# Substitutions in an antibody Fv against rice ORR41

The target is the two-component response regulator ORR41 of Oryza sativa subsp. japonica: MARKMIRVLLVEDEEINRVVARAALKAAGGGDVVDEAENGEVAVQRVRDAAAPYDLVLMDKQMPVMDGHEATRRIRGMGVTTPIVAVSSDGLPADVDAFITAGADDFTSKPLSKEKLGVILAKFRLA

The starting binder is an antibody Fv: VH: EVQLVQSGAEVKKPGESLKISCKGSGYTVTNLLLGWVRQMPGKGLEWMGIINPEFDFIRYSPSFQGQVTISADKSITTAYLQWSSLKASDTAMYYCARILVSPKSLIFDLWGQGTLVTVSS VL: DIVMTQTPLSSPVTLGQPASISCRSSQSLLNNHGVNDLSWLQQRPGQPPRLLIYEASKRFSGVPDRFSGSGAGTDFTLKISRVEAEDVGVYYCMQLLEFPLTFGGGTKVEIK

Predicted starting complex, target first:
């Protein structure tokens, strides 16, 4: 079976969380290309500058400079339909609603795991 | 009631400049993109580029990069298409169109009436 | 760039009879959401284009049910079940999967 190269943008301000997420992505089979952004402003710039489109964006909720909610709005404002999965510590219904309104496609809680990422990858036809 | 209203037809000579407009009215939807499309006489449609006035985001088709300028005035919900030096080959109908960004797809759901630009010596 | 190829170039049709228009893309239009990013536009004589079908098969609001879209991947079809006089015009497919956005060359539907 031919396997498509998967390009992920990981948006997370804490380095340890990025390390955990990369390991989980690798274990789930979705870590072929992983670019990192430490805040929403960098994330928007990565999407603007990408030579090839991302297949998935993992967007943390709270970050300095520009949070995930605003970054999601701006990414959609560039005509980008790439799957964006919001990542949050608590999964409160109000947080989920706000991200969906901003243009996110799904929501998951921290910590990111092989199992959670496996579900996400399958949902968006990346596994 | 939602409309895109474009500026009127133009008759110009080669070498002249031109700026045509597309004004949105009757809507307040966020994350809208306004696109420009060329239709040369008797020909099909060609995408020229898009702009998001809220974020000043612009993306050009490679075929039109450097050939035209797309801009917007957010305060009056108006997008512009502009030439610094018109050529006879710029003679065409120019449409603006609204692009809705949904999480799943882009939709070209609303089109302006068109602006005919005629460039002749 | 994704190349969009339409056939036929012209489709003369007897009033009340069906018309079928084909669109082929140079690569799959299936996106990561499981949706084919293909729209069909109608341009009546002297008028701007208007949206008929989006996501390959979904009819846009206000479009008569005699218009239907089908297909997936690289091969798509627009059908008009019973052509009416108001259906005369040029029909374009358009891919919205990736920039630059591109159109098919158009198919002229006319009453013979």
């Amino acid at each position: 079976m031919a396997r498509k190269m998967i390009r992920v943008l990981l948006v997370e301000d804490e380095e340890i969380n990025r390390v955990v997420a990369r390991a989980a992505l690798k274990a789930a089979g979705g870590g072929d290309v992983v670019d990192e952004a430490e805040n929403g402003e960098v994330a928007v710039q990565r999407v603007r500058d990408a030579a090839a489109p991302y297949d998935l964006v993992l967007m943390d909720k709270q970050m300095p400079v520009m949070d995930g909610h605003e970054a999601t709005r701006r990414i959609r404002g560039m005509g980008v339909t790439t799957p964006i999965v919001a990542v949050s510590s608590d999964g409160l219904p109000a947080d989920v609603d706000a991200f969906i309104t901003a243009g996110a496609d799904d929501f998951t809680s921290k910590p990111l795991s092989k199992e959670k990422l496996g579900v996400i990858l399958a949902k968006f036809r990346l596994a | 009631e939602v409309q895109l209203v474009q500026s009127g037809a133009e008759v110009k000579k080669p070498g002249e400049s031109l700026k045509i407009s597309c004004k949105g009215s009757g809507y307040t939807v966020t994350n809208l993109l306004l696109g420009w499309v060329r239709q040369m006489p008797g020909k099909g449609l060609e995408w020229m580029g898009i702009i998001n006035p809220e974020f000043d985001f612009i993306r050009y088709s490679p075929s039109f990069q450097g050939q035209v300028t797309i801009s917007a005035d957010k305060s009056i919900t108006t997008a512009y298409l502009q030439w610094s030096s018109l050529k006879a080959s710029d003679t065409a109908m120019y449409y603006c169109a609204r692009i809705l960004v949904s999480p799943k797809s882009l939709i070209f759901d609303l089109w302006g009436q068109g602006t005919l630009v005629t460039v002749s010596s | 760039d994704i190349v969009m190829t339409q056939t036929p170039l012209s489709s003369p049709v007897t009033l009340g009879q069906p018309a079928s228009i084909s669109c082929r893309s140079s690569q799959s239009l299936l996106n990561n959401h499981g949706v084919n990013d293909l729209s069909w536009l109608q341009q009546r004589p002297g008028q701007p284009p208007r949206l008929l079908i989006y996501e390959a098969s979904k009819r846009f609001s206000g479009v008569p049910d005699r218009f239907s879209g089908s297909g997936a991947g690289t091969d798509f079809t627009l059908k008009i079940s019973r052509v009416e006089a108001e259906d005369v015009g040029v029909y374009y497919c358009m891919q919205l999967l990736e920039f630059p956005l591109t159109f098919g060359g158009g198919t002229k539907v006319e009453i013979k």

The site includes the target's helical stretch from Arg73 to Met78, the following loop through Pro83, and a nearby loop bearing Asp105. Binder residues are marked HC (heavy chain) or LC (light chain) and numbered sequentially along each chain; unmarked residues are the target's. All structures and outcomes here come from computation, not experiment. Each trial alters the incumbent, the best design so far.

## Trial 1: HC Asn31→Asp / LC Phe99→Tyr

Q: Does HC Asn31→Asp / LC Phe99→Tyr enhance binding?

A: No, predicted binding is about the same, and the starting design stays. LC Phe99 rests against Gly79, whereas tyrosine hydrogen-bonds to the backbone of Met78 and Gly79. HC Asp31 loses asparagine's faint contacts, and HC Phe57 gains one with Arg48. The new hydrogen bonds may merely repay the cost of displacing water.

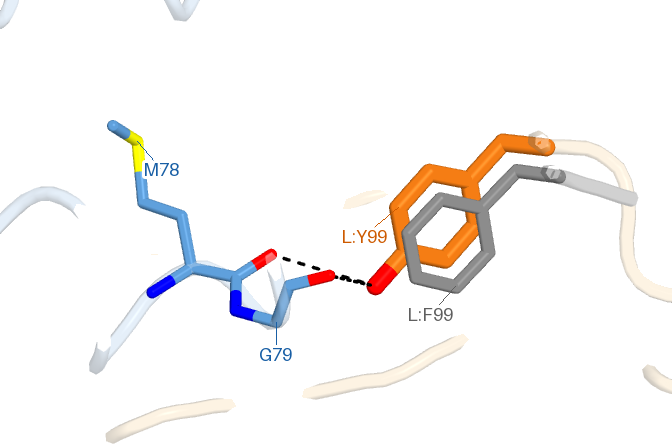
LC Phe99→Tyr beside Met78 and Gly79, with the old side chain gray, the new one orange and target residues blue. In every panel, a dashed line is a polar contact in that particular model; the text goes by what most predictions agree on, which may be fewer bonds.

## Trial 2: HC Phe55→Gln / HC Leu106→His

Q: Does HC Phe55→Gln / HC Leu106→His weaken or strengthen the grip?

A: It greatly weakens the predicted grip and is dropped. HC Phe55 lies against Arg73, Arg74 and Gly77, and HC Leu106 against Gly79 and Thr81. With both made polar, the binder cannot be placed reliably. Lost nonpolar packing is a plausible cause, at either position or both.

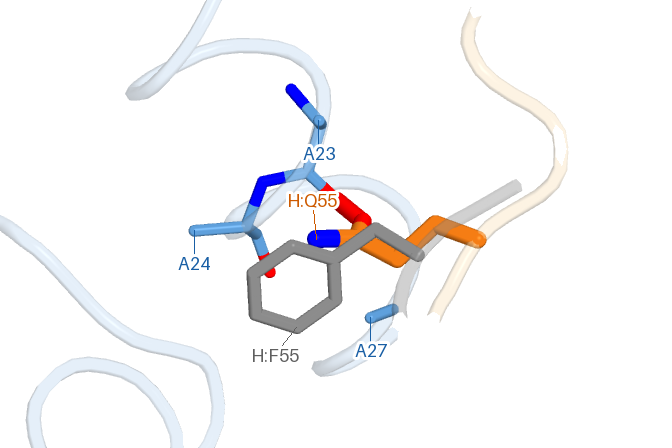
HC Phe55→Gln near Ala23, Ala24 and Ala27, with the old binder laid onto the new pose.

## Trial 3: HC Phe57→Met

Q: True or false: relative to the incumbent, HC Phe57→Met would favor binding.

A: False; it is predicted to disfavor binding strongly, so phenylalanine stays. Its ring sits against Met78, while the variant finds no convincing position. Methionine is also hydrophobic, which suggests that a flat, rigid shape matters here.

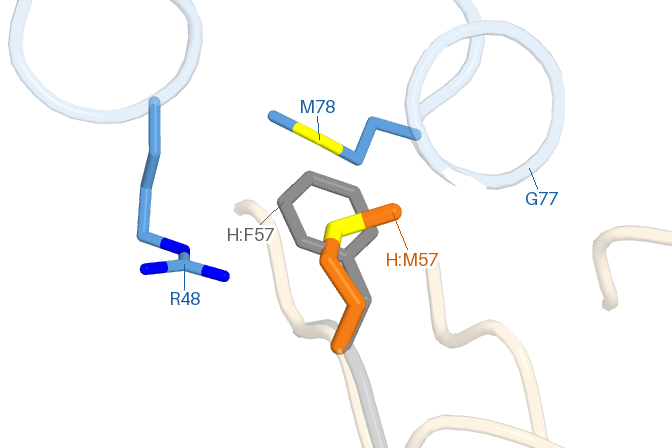
HC Phe57→Met with Arg48, Gly77 and Met78.

## Trial 4: HC Asn31→Ser / LC Asn32→Leu

Q: What does HC Asn31→Ser / LC Asn32→Leu do to affinity?

A: It raises predicted affinity slightly, and both substitutions enter the incumbent. LC Leu32 keeps asparagine's contacts with Pro83 and Phe124 and adds Asp55 and Leu126. HC Ser31 makes no lasting contact where asparagine grazed the target. Leucine seems suited to its largely nonpolar patch, though this pairing cannot assign the credit.

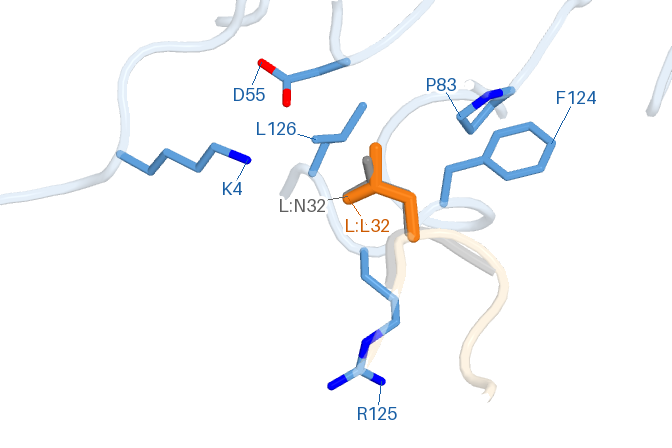
LC Asn32→Leu among Asp55, Pro83, Phe124 and Leu126.

## Trial 5: HC Val101→Tyr / LC Leu32→Asn

Q: Does the HC Val101→Tyr / LC Leu32→Asn variant enhance binding?

A: No, it reduces predicted binding, and the incumbent stands. HC Val101 touches Arg76; tyrosine keeps that contact, reaches Thr81, and hydrogen-bonds to Arg76 and Asp105. LC Asn32 retains Pro83 and bonds to the Asp55 backbone but gives up Phe124 and Leu126. That lost packing may outweigh the new bonds.

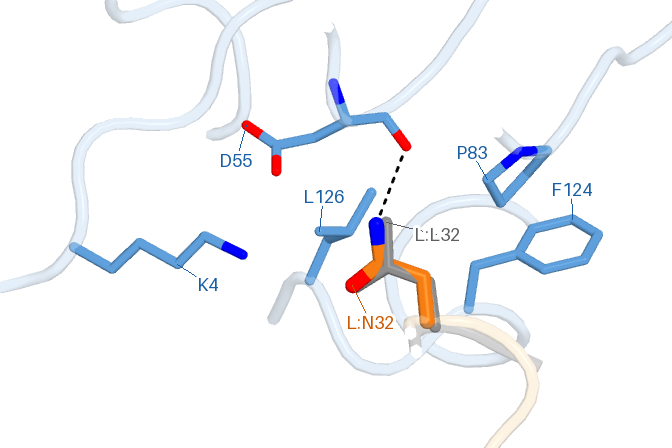
LC Leu32→Asn with Lys4, Asp55, Pro83, Phe124 and Leu126.

## Trial 6: HC Leu33→Asn / LC His33→Trp

Q: Would HC Leu33→Asn / LC His33→Trp loosen or tighten the grip?

A: It loosens the modelled grip severely and is discarded. HC Leu33 covers Gly77, while LC His33 hydrogen-bonds to the Thr81 backbone and touches Pro83 and Asp105. No dependable complex emerges for the variant. Asparagine may cover the glycine poorly, or tryptophan may not fit histidine's place.

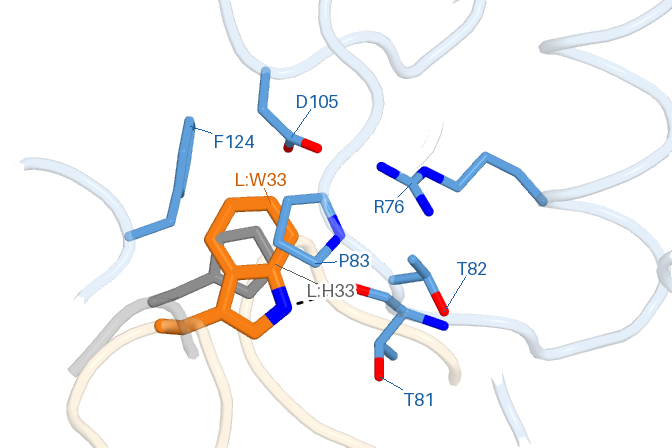
LC His33→Trp with Thr81, Pro83 and Asp105.

## Trial 7: LC Leu32→Asn / LC Glu98→Gln

Q: True or false: LC Leu32→Asn / LC Glu98→Gln would favor binding.

A: False; predicted binding is essentially unaffected, and the incumbent remains. LC Asn32 loses Asp55 and Leu126 but still meets Pro83 and Phe124, adding a possibly compensating hydrogen bond to the Phe124 backbone. Neither LC Glu98 nor its replacement engages the target steadily. Any advantage of LC Leu32 looks small here.

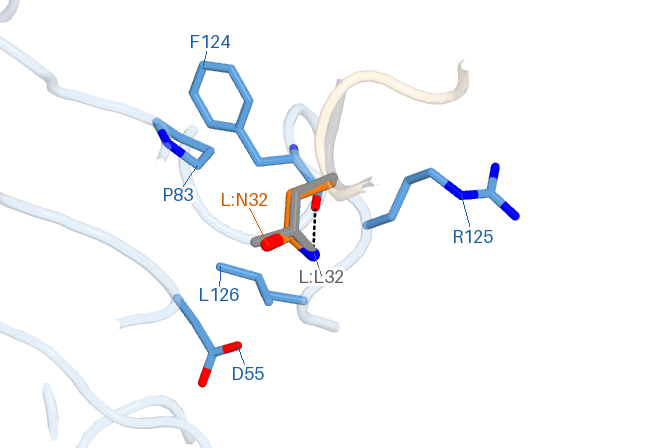
LC Leu32→Asn beside Asp55, Pro83, Phe124 and Leu126.

## Trial 8: HC Val101→Glu / LC Phe99→Thr

Q: What happens to affinity with HC Val101→Glu / LC Phe99→Thr?

A: Computed affinity falls steeply, and neither substitution is kept. In the incumbent, HC Val101 leans on Arg76 and LC Phe99 brushes Met78 and Gly79; the variant's placement is uncertain. Glutamate might seem a natural partner for Arg76, but nearby Asp105 could repel it. Removing the LC ring may also contribute.

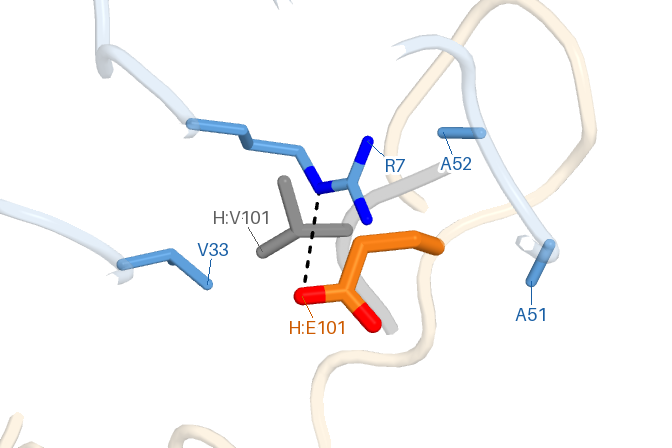
HC Val101→Glu near Arg7, Val33, Ala51 and Ala52, with the old binder superimposed on the new pose.

## Trial 9: HC Leu33→Gln / LC Leu32→Asn

Q: Does HC Leu33→Gln / LC Leu32→Asn improve binding?

A: No, it sharply reduces predicted binding and is set aside. The leucines cover Gly77 and the patch around Pro83, respectively, and without them no trustworthy arrangement appears. Since LC Asn32 is tolerated in trial 7, suspicion falls on making HC Leu33 polar, as in trial 6.

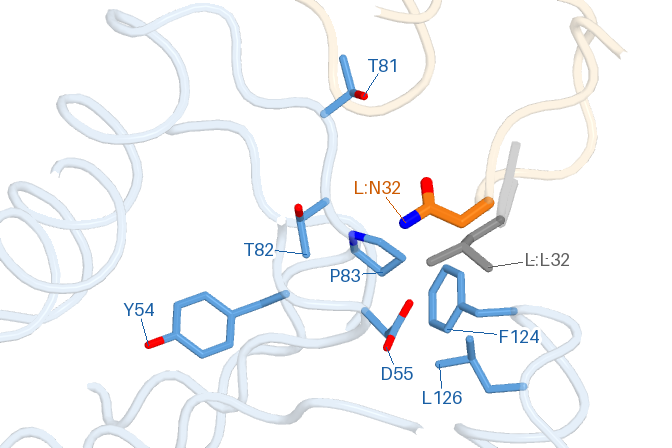
LC Leu32→Asn with Asp55, Thr81, Pro83, Phe124 and Leu126.

## Trial 10: HC Val101→Leu

Q: Does HC Val101→Leu weaken or strengthen the binder's hold?

A: It weakens the predicted hold drastically, so valine stays. Valine contacts Arg76, but with leucine the binder has no well-defined position. Hydrophobicity alone appears insufficient. Leucine's different branching might suit this CDR-H3 site poorly, although the contacts do not explain so large an effect.

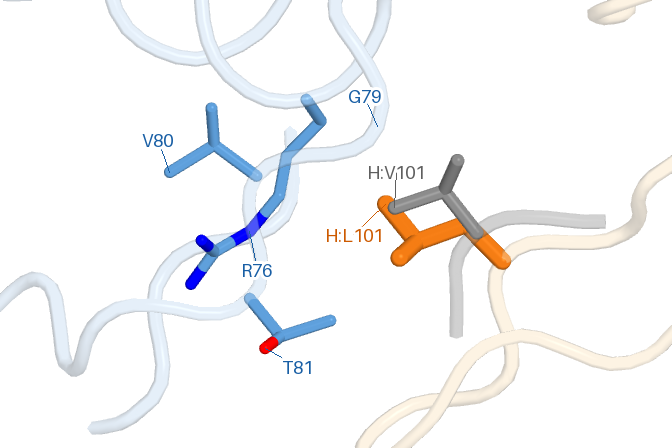
HC Val101→Leu with Arg76, Gly79, Val80 and Thr81.

## Trial 11: HC Arg59→Glu / LC His33→Phe

Q: True or false: HC Arg59→Glu / LC His33→Phe would favor binding.

A: False; it heavily disfavors modelled binding, and the incumbent holds. HC Arg59 only skims Arg48, and offering that residue an opposite charge yields no credible complex in this pairing. Phenylalanine's ring cannot hydrogen-bond, so the link from LC His33 to the Thr81 backbone may be lost. Either substitution could be responsible.

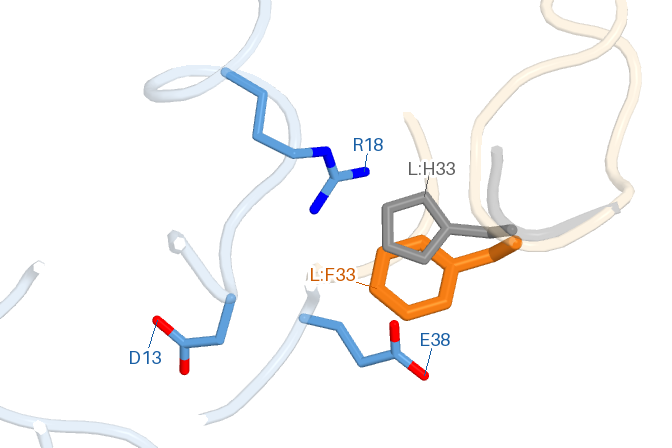
LC His33→Phe near Asp13, Arg18 and Glu38, with the old binder overlaid on the new pose.

## Trial 12: HC Asp56→Trp / HC Val101→Tyr

Q: What does HC Asp56→Trp / HC Val101→Tyr do to affinity?

A: It raises predicted affinity, and both substitutions are carried forward. Where valine simply meets Arg76, HC Tyr101 lies against Arg76, Thr81 and Gly103 and hydrogen-bonds to Arg76 and Asp105. HC Trp56, like aspartate, only grazes Arg48. Elsewhere, LC Leu32 loses Phe124, and HC Glu54 approaches the like-charged Glu70.

A ring with a polar tip plausibly suits this charged surface. Yet tyrosine makes the same bonds in trial 5, so the gain may depend on adding HC Trp56 or keeping LC Leu32.

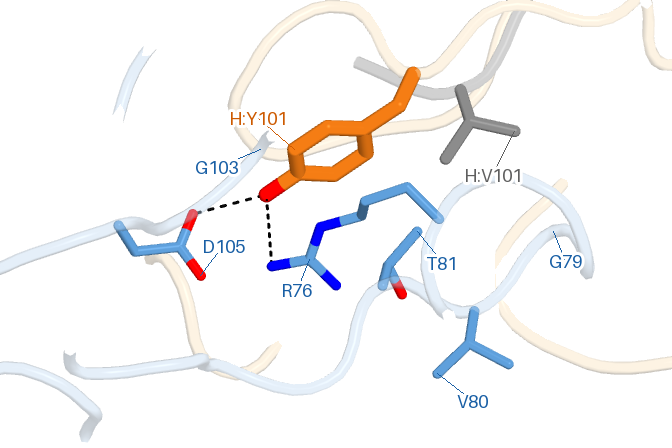
HC Val101→Tyr among Arg76, Thr81, Gly103 and Asp105.

## Trial 13: HC Ser31→Asp / LC Leu32→Asn

Q: Does HC Ser31→Asp / LC Leu32→Asn enhance binding?

A: No, predicted binding is much reduced, and both are dropped. HC Ser31 lightly touches Arg73, and LC Leu32 meets Asp55, Pro83 and Leu126; the variant cannot be positioned with confidence. Both replacement residues coexist without apparent cost in trial 1, so the surrounding sequence seems to matter in a way the contacts leave unexplained.

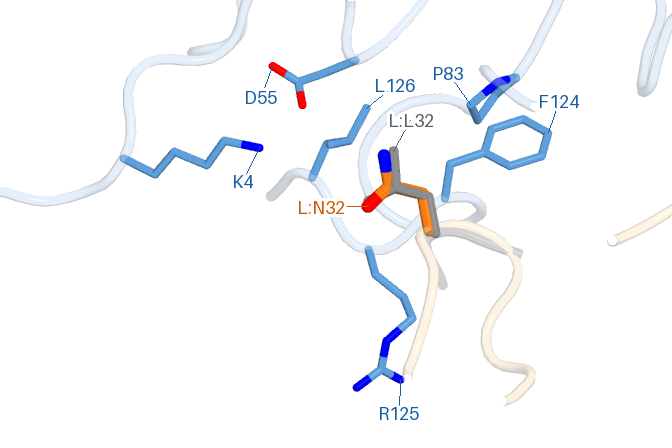
LC Leu32→Asn near Asp55, Pro83, Arg125 and Leu126.

## Trial 14: LC Asp37→Leu / LC Glu98→Gln

Q: Is the grip weaker or stronger with LC Asp37→Leu / LC Glu98→Gln?

A: It is predicted to be far weaker, leaving the incumbent in place. Neither original residue holds a steady target contact, yet the variant has no reliable binding geometry. Because LC Gln98 is tolerated in trial 7, one inference is that LC Asp37 supports the binding loops.

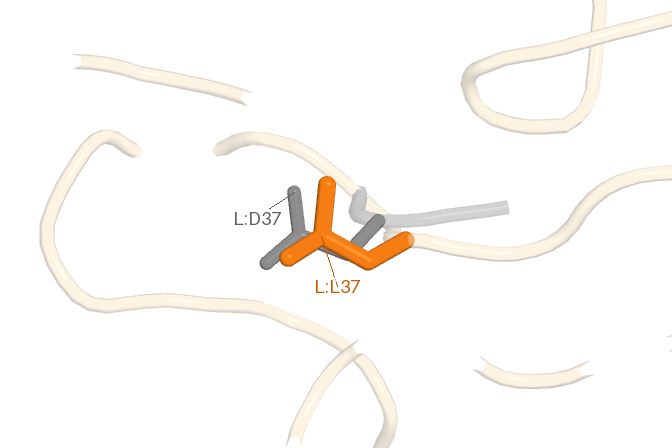
LC Asp37→Leu, with no target residue close enough to be drawn.

## Trial 15: HC Ser31→Asn

Q: True or false: relative to the incumbent, HC Ser31→Asn would favor binding.

A: True, by a slight predicted margin, and it is kept. Serine scarcely reaches Arg73, whereas the longer asparagine hydrogen-bonds to its backbone, a likely source of the gain. The same asparagine makes only faint contacts in the starting design, so the intervening substitutions may have shifted its position.

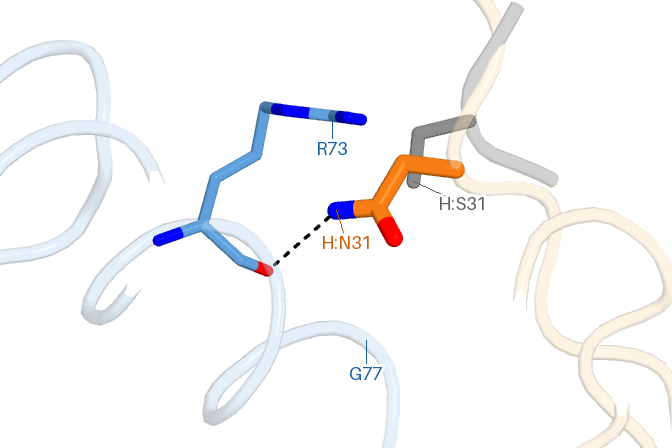
HC Ser31→Asn with Arg73 and Gly77.

## What ORR41 wants from a binder

The best design carries HC Asp56→Trp / HC Val101→Tyr / LC Asn32→Leu: VH: EVQLVQSGAEVKKPGESLKISCKGSGYTVTNLLLGWVRQMPGKGLEWMGIINPEFWFIRYSPSFQGQVTISADKSITTAYLQWSSLKASDTAMYYCARILYSPKSLIFDLWGQGTLVTVSS VL: DIVMTQTPLSSPVTLGQPASISCRSSQSLLNLHGVNDLSWLQQRPGQPPRLLIYEASKRFSGVPDRFSGSGAGTDFTLKISRVEAEDVGVYYCMQLLEFPLTFGGGTKVEIK

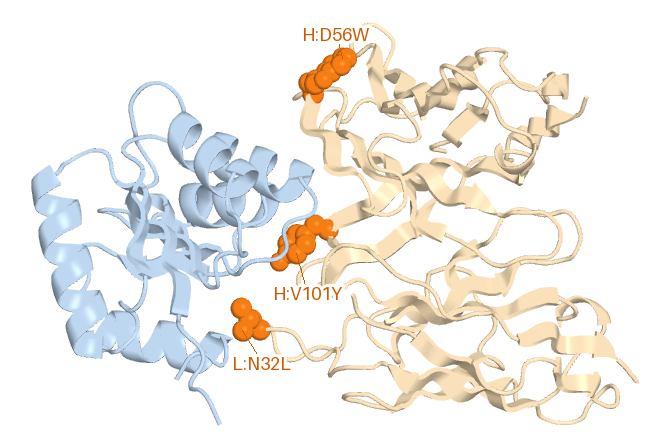
The whole final complex, with the target pale blue, the binder pale orange and side chains that differ from the start as orange spheres.

Its predicted binding is far better than the starting design's, with moderate confidence in the modelled interface.

Along the target's helix, the predictions favor aromatic and nonpolar cover: HC Phe55 on Arg73 and Arg74, HC Phe57 on Met78 and neighboring Arg48, and HC Leu33 on Gly77. Polar partners accompany them. HC Glu54 forms a salt bridge with Arg73, while HC Asn31 and HC Asn52 bond to the backbone of Arg73 and Gly77, respectively.

Toward the loops, they favor HC Tyr101 bridging Arg76 and Asp105, in the company of HC Trp56, and LC His33 bonding to the Thr81 backbone. Leucines supply further packing: HC Leu106 on Gly79 and Thr81, LC Leu30 on Arg125, and LC Leu32 on Asp55, Pro83 and Leu126.

The predictions argue most directly against methionine at HC 57 and leucine at HC 101, conservative as those substitutions look. From paired substitutions, and so less surely, they also discourage polar replacements at HC 33, HC 55 and HC 106, glutamate at HC 101, larger rings at LC 33, and leucine in place of LC Asp37.